Side-chain variants of a nanobody against an archaeal aspartyl protease

The site on this archaeal aspartyl protease asks a binder to cover hydrophobic surface while accommodating charge. A helix presents tyrosine and small aliphatic groups among lysines, and beside it lie a strand with backbone available for hydrogen bonding and a loop bearing proline and arginine.

Target sequence: MPELPFIFEYKNYPLVPIKFLSKERETPMLDALLDSGGDFIVIPYAIAKYLKLKLEKAGCVDTAGGETTLCKSILTMVIYDEKRKFIYENLEIHVSDRNDLPVLLGRHPIFEDHEIVFKKHENKLILQPI

Starting nanobody: EVQLVESGGGLVQAGGSLRLSCAASGFTGNFDAADWYRQAPGKQRVVVASIFLESLKAYSNSVKGRFTISRDNAKNTVYLQMNSLKPEDTAVYYCAALVFSDDDFDDTGYWGQGTQVTVSS

Computed backbone of the complex, before any changes:
């Protein structure tokens, strides 16, 4: 029997409610945008500062267009709904040097762990564990 | 000298609305993030809403869809619009503001004294 999926409301954007935790702080629930075109999770600089994340200096790279620098860091991410939650501990994420972006959920780890189904007619976004 | 002063609390019937204000003074610029916390009698202080920089917002599950955090940089003020209030929202509400350091991730946090919100059935 496959595990039960997460089922979220799908209005205009594929948003997944998540929470971030660090050693010192946690966010309230954030709506994060699924981004199949990205490899990794990317968060705005302000959220990394709020969580007091330490950035890995050797892990910084410029994007292909040169507009943005992304630096590696580690945090805990919780994906949840009213009935259950799943925790990604020690998760590598990338911190943007910009703040004009949402939290982006790239392919690692969520797209690797789930079949993602968009049912626009039913206003549903489904994350089915593989 | 940095000060945060909350206002707008009071007694309201269930289903009603209140707007809390948190006026910041003594900053040489604007704060970078702000939170609203609440503490019910005998409970831990918990965050209910956050605003990061201008418009990135986060809410606890218990208030999402009912509460809205916002800011007015010209007045250096943070607001919490509370709609569809429930008795369980009864608490002292605290504003907190953060100024991020440019040189490292050492931030400075400031707290207000709190404002009482009481929601009667």

All structures and binding outcomes here were computed predictions, not measurements. Numbering is sequential along each chain, with no antibody scheme applied.

In the starting model, binder D35, F52, L98 and F100 surrounded target Y50. Binder Y59 paired its backbone with that of target M29, and binder K64 formed a salt bridge with target D31. Each step mutated the binder's parent sequence, meaning the best design up to that point.

Step 1 combined A58M in CDR2 with F105Y in CDR3. A58 had rested on target P28 and L30, while F105 had no steady contact. With both mutations made, the binder was predicted to grip the target far more loosely than the parent sequence. No reliable pose emerged, so the contacts offered no explanation.

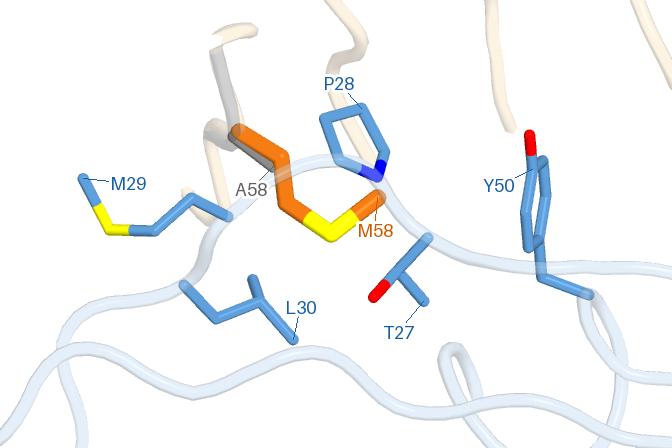
A58M laid onto the earlier pose near target P28 and L30, with the old side chain gray, the new one orange and target residues blue. Only one of the repeated predictions is pictured each time, with dashes for its possible hydrogen bonds; only those that persist from model to model count as bonds in the text.

Step 2 made F52I in CDR2, where phenylalanine had lain against target Y50. This binder was predicted to engage the target more tightly, and it became the parent sequence. I52 touched target A46 as well as Y50. Binder A33 and S50 gained packing and a hydrogen bond, respectively, with that tyrosine, and binder D107 reached target K52. The smaller, branched side chain probably let its neighbours settle around the helix.

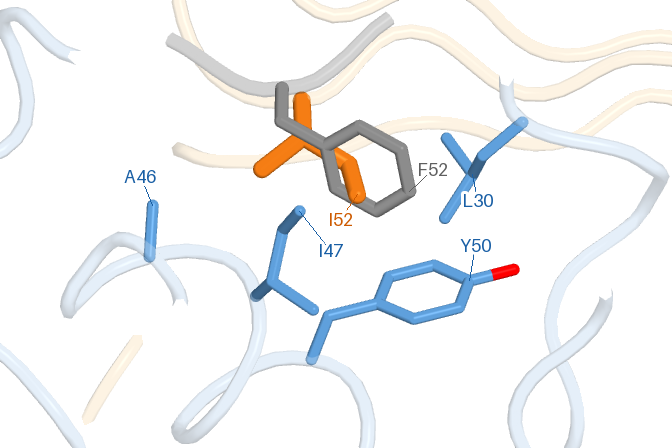
F52I beside target L30, A46, I47 and Y50.

Step 3 paired A58M, over target P28 and L30, with G109E at a CDR3 position lacking steady contact. The modelled interaction was stronger than that of the parent sequence, and both mutations were kept. M58 extended to target T27 and E109 formed a salt bridge with target R25, although binder L56 left target P44 and binder F100 left target A46. Either mutation could have supplied the gain.

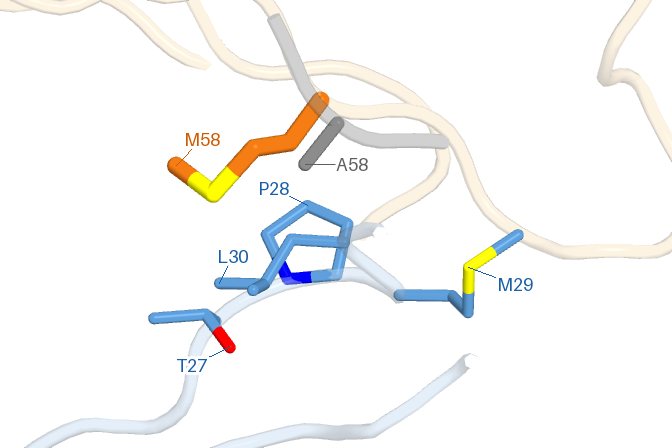
A58M beside target T27, P28, M29 and L30.

Step 4 introduced L56I in CDR2, where leucine had touched target I47. The predicted grip was tighter than that of the parent sequence, and the mutation was carried forward. I56 touched the same residue, so the contacts did not explain the gain, though branching nearer the backbone may have improved the fit.

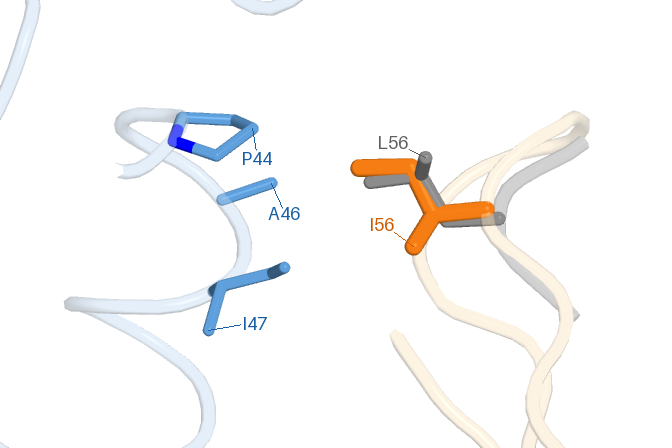
L56I beside target P44, A46 and I47.

Step 5 combined D35E in CDR1 with L98F in CDR3. D35 had lain against target Y50 and hydrogen-bonded to it, and L98 had touched target R25. The variant was predicted to engage less tightly than the parent sequence. E35 kept the hydrogen bond, but F98 only grazed R25. Binder I56 gained target P44, while the A33, S50 and D107 contacts from step 2 disappeared. Extra bulk may have crowded the pocket around the tyrosine.

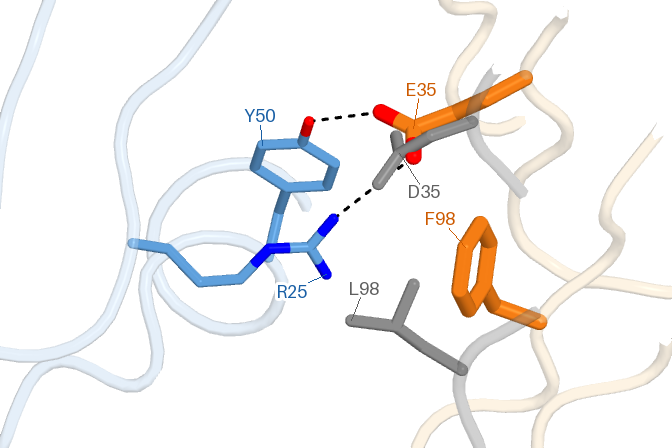
D35E and L98F beside target R25 and Y50.

Step 6 tried D35W alone, replacing the same hydrogen-bond partner of target Y50. The computed interaction was far weaker than that of the parent sequence. W35 touched the tyrosine without bonding to it, and binder A33 and F100 lost hold of it. New salt bridges to target K49 and K52 did not compensate, suggesting that this position needed a compact polar group.

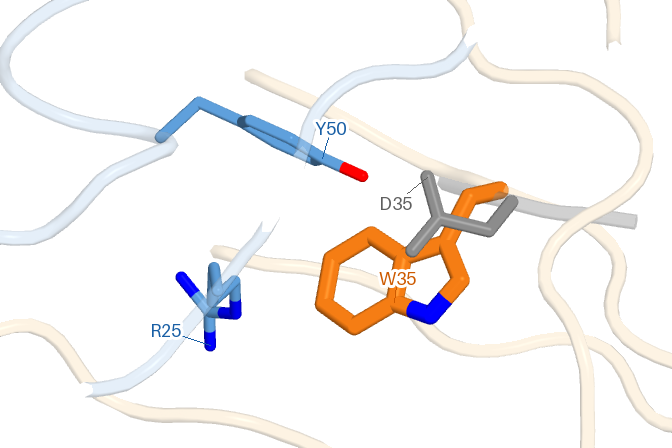
D35W beside target R25 and Y50.

Step 7 joined S50A in CDR2 to F100I in CDR3. S50 had touched target P28 and hydrogen-bonded to target Y50, while F100 had covered target K49 and Y50. Once both were changed, the binder was expected to grip more loosely than the parent sequence. A50 met the tyrosine without a hydrogen bond, and I100 held only K49. Losing the hydroxyl, the ring or both probably outweighed the contacts gained elsewhere.

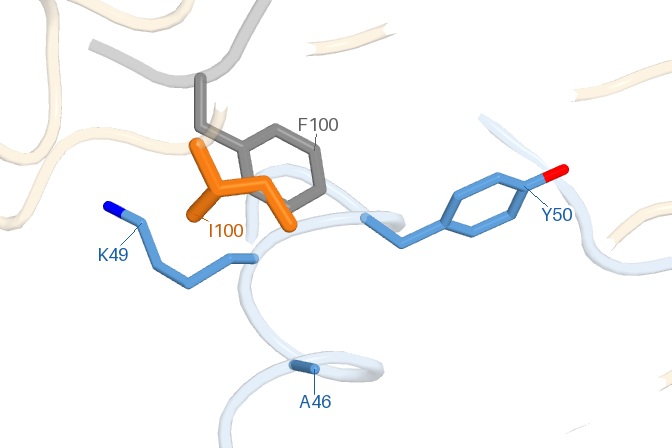
F100I beside target A46, K49 and Y50.

Step 8 made L98W and F100M, at positions that had touched target R25 and target K49 and Y50, respectively. Predicted engagement was far less tight than for the parent sequence. W98 reached both R25 and Y50, but M100 traded Y50 for target A46, and binder A33 also lost the tyrosine. A large ring at 98 apparently could not stand in for the one at 100.

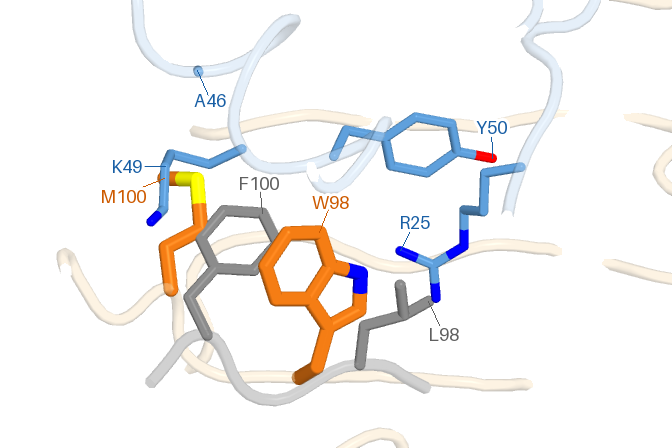
F100M and L98W beside target R25, A46, K49 and Y50.

Step 9 combined M58V with F105E. M58 had spanned target T27, P28 and L30, and F105 still had no steady partner. Carrying these, the binder formed a far weaker predicted interaction than the parent sequence. Its placement was too uncertain to show which mutation was responsible.

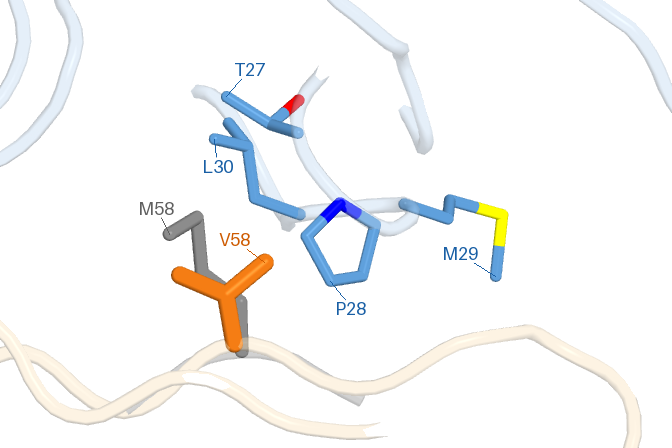
M58V beside target T27, P28, M29 and L30.

Step 10 introduced D107V in CDR3, where aspartate had leaned on target K52. The binder was predicted to grip more tightly and became the parent sequence. V107 kept that contact, binder S50 packed against target Y50, and binder D104 gained a backbone hydrogen bond with target K49. Binder F105 now lay against target Y45. Valine may have suited the lysine's hydrocarbon stem and helped seat the loop.

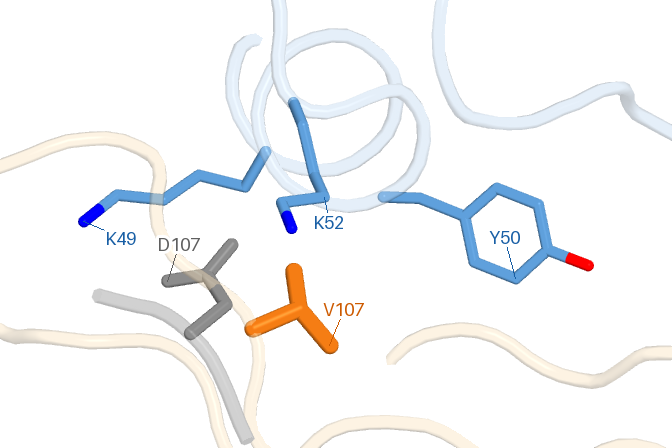
D107V beside target K49, Y50 and K52.

Step 11 paired M58Y with F105M. M58 had covered target T27, P28 and L30, and F105 had nestled among target Y45, A48, K49, K52, L53 and L55. In the prediction, this binder engaged far less tightly than the parent sequence. M105 lost Y45, and Y58 exchanged T27 for target I47, which binder I52 and I56 both released. The bulky tyrosine may have displaced them, although neither mutation was tested alone.

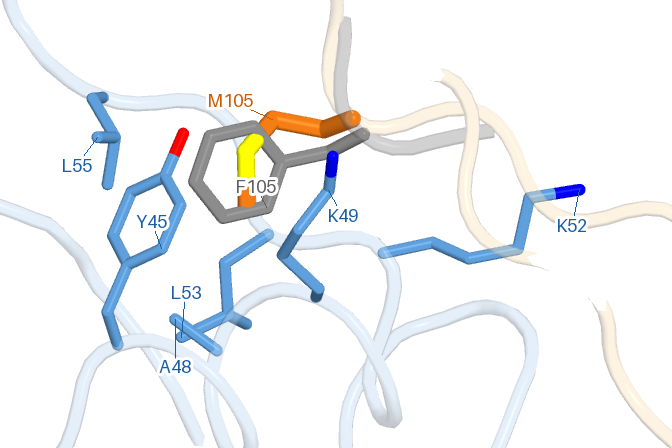
F105M among target Y45, A48, K49, K52, L53 and L55.

Step 12 made E109Q, neutralizing a salt-bridge partner of target R25. The modelled interaction roughly matched that of the parent sequence, which was retained. Q109 scarcely reached the arginine, so that bridge seemed dispensable in this background.

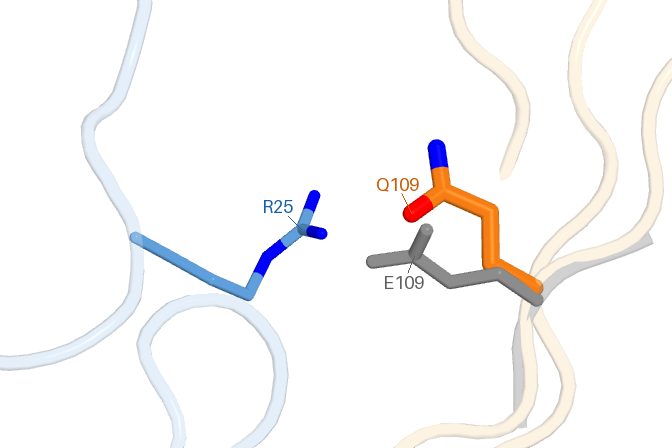
E109Q beside target R25.

Step 13 combined M58N, over target T27, P28 and L30, with D104F, where the aspartate had a backbone hydrogen bond with target K49. The expected grip was far looser than that of the parent sequence. No dependable complex was obtained. A polar amide on hydrophobic surface or a reshaped CDR3 were possible causes.

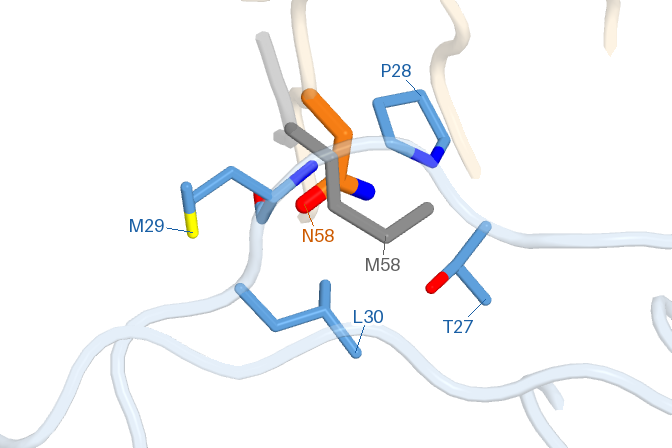
M58N beside target T27, P28, M29 and L30.

Step 14 made D35V and D102W. D35 by then had a salt bridge with target R25 alongside its bond to target Y50, whereas D102 in CDR3 only brushed target K49. The binder was predicted to engage far less tightly than the parent sequence. Its pose was unresolved. Valine could make neither polar interaction, a plausible cause, though the tryptophan might also have contributed.

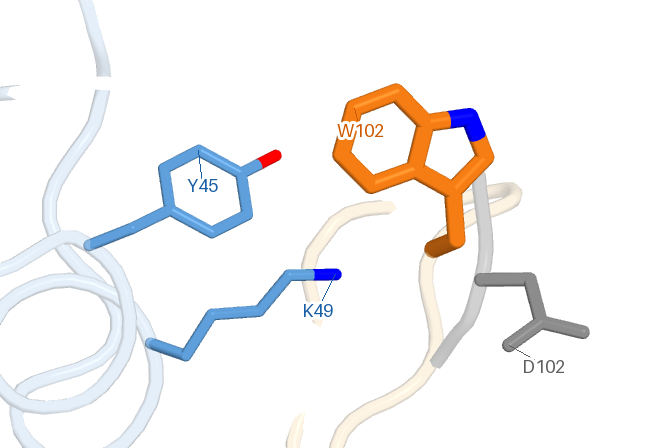
D102W laid onto the earlier pose, beside target Y45 and K49.

Step 15 introduced Y59V at the CDR2 residue paired with target M29. The computed interaction was about as strong as that of the parent sequence, which stayed in place. V59 preserved the pairing, and binder N61 picked up target Y80. Because the bond joined two backbones, the side chain probably mattered little.

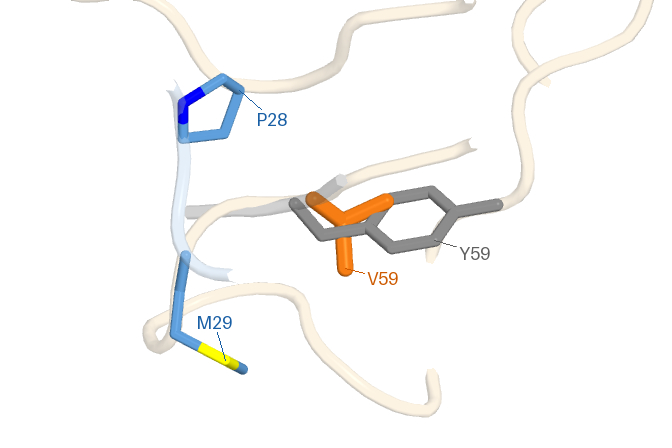
Y59V beside target P28 and M29.

Step 16 joined S50E to V107I. S50 had sat against target P28 and Y50, hydrogen-bonding to the latter, and V107 had touched target K52. With these mutations, the predicted grip was far looser than that of the parent sequence. No trustworthy pose resulted. A longer, charged side chain near binder D35 seemed the likelier problem, but this was not isolated.

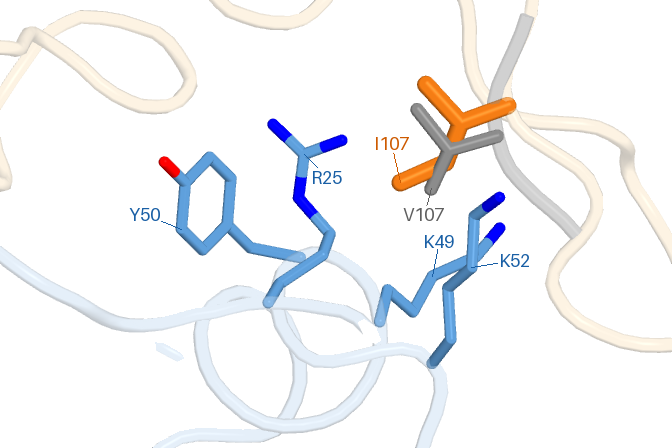
V107I beside target R25, K49, Y50 and K52.

Step 17 tried F105V, replacing the ring set among target Y45, A48, K49, K52, L53 and L55. The variant was predicted to engage about as tightly as the parent sequence and was not adopted. V105 touched only target K54, so the ring's broad contact apparently contributed less than its extent suggested.

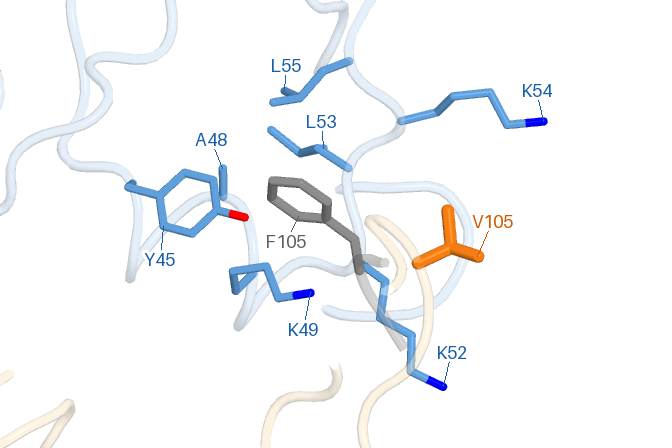
F105V near target Y45, A48, K49, K52, L53, K54 and L55.

Step 18 combined M58A, over target T27, P28 and L30, with V107L, against target K52. The modelled interaction was stronger than that of the parent sequence, and both mutations were kept. A58 gave up T27, while L107 reached target R25 and Y50 as well as K52. Leucine's reach plausibly helped enclose the tyrosine, although the return to alanine may also have helped.

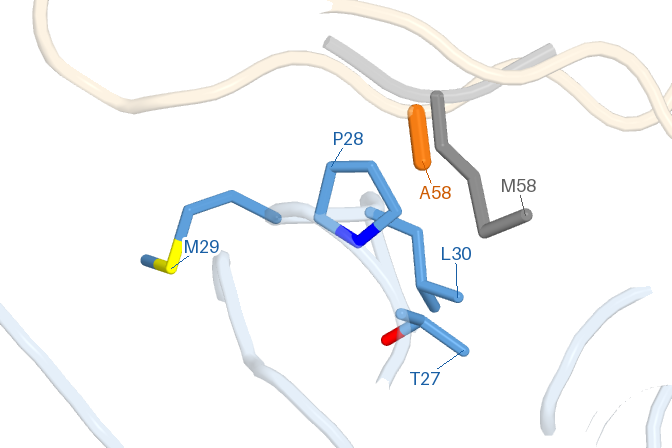
M58A beside target T27, P28, M29 and L30.

Step 18 gave the best design overall, differing from the start by F52I, L56I, D107L and G109E. Its interface was confidently modelled, and its predicted binding was far better than that of the starting nanobody.

Final sequence: EVQLVESGGGLVQAGGSLRLSCAASGFTGNFDAADWYRQAPGKQRVVVASIILESIKAYSNSVKGRFTISRDNAKNTVYLQMNSLKPEDTAVYYCAALVFSDDDFDLTEYWGQGTQVTVSS

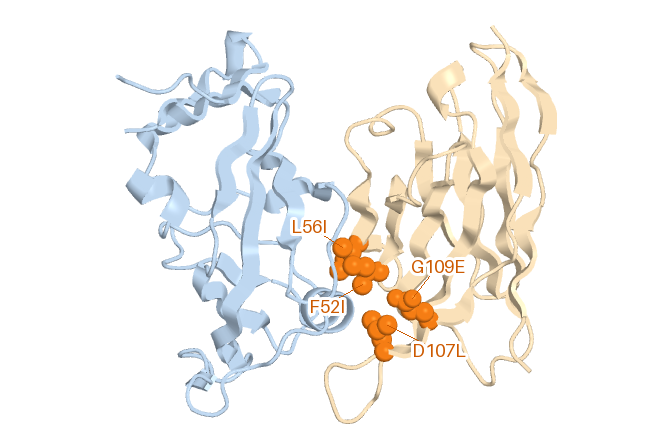
The final complex, with the target pale blue, the binder pale orange and side chains that differ from the start as orange spheres.

Overall, the predictions favored a close enclosure of target Y50. On the binder, this meant short hydrogen-bonding side chains at D35 and S50, isoleucines at 52 and 56 against the helix, and L98 and aromatic F100 alongside. An aliphatic residue suited 107, where leucine spanned target R25, Y50 and K52. Alanine sufficed at 58, next to the backbone pairing with target M29 and the salt bridge from binder K64 to target D31. Binder positions 59, 105 and 109 each tolerated the single substitution tried.

The predictions disfavored tryptophan at 35, along with paired changes that replaced D35, S50 or F100, enlarged L98, or put valine, asparagine or tyrosine at 58. Extra salt bridges at the rim did not make up for disturbed packing and hydrogen bonding around the target's central tyrosine.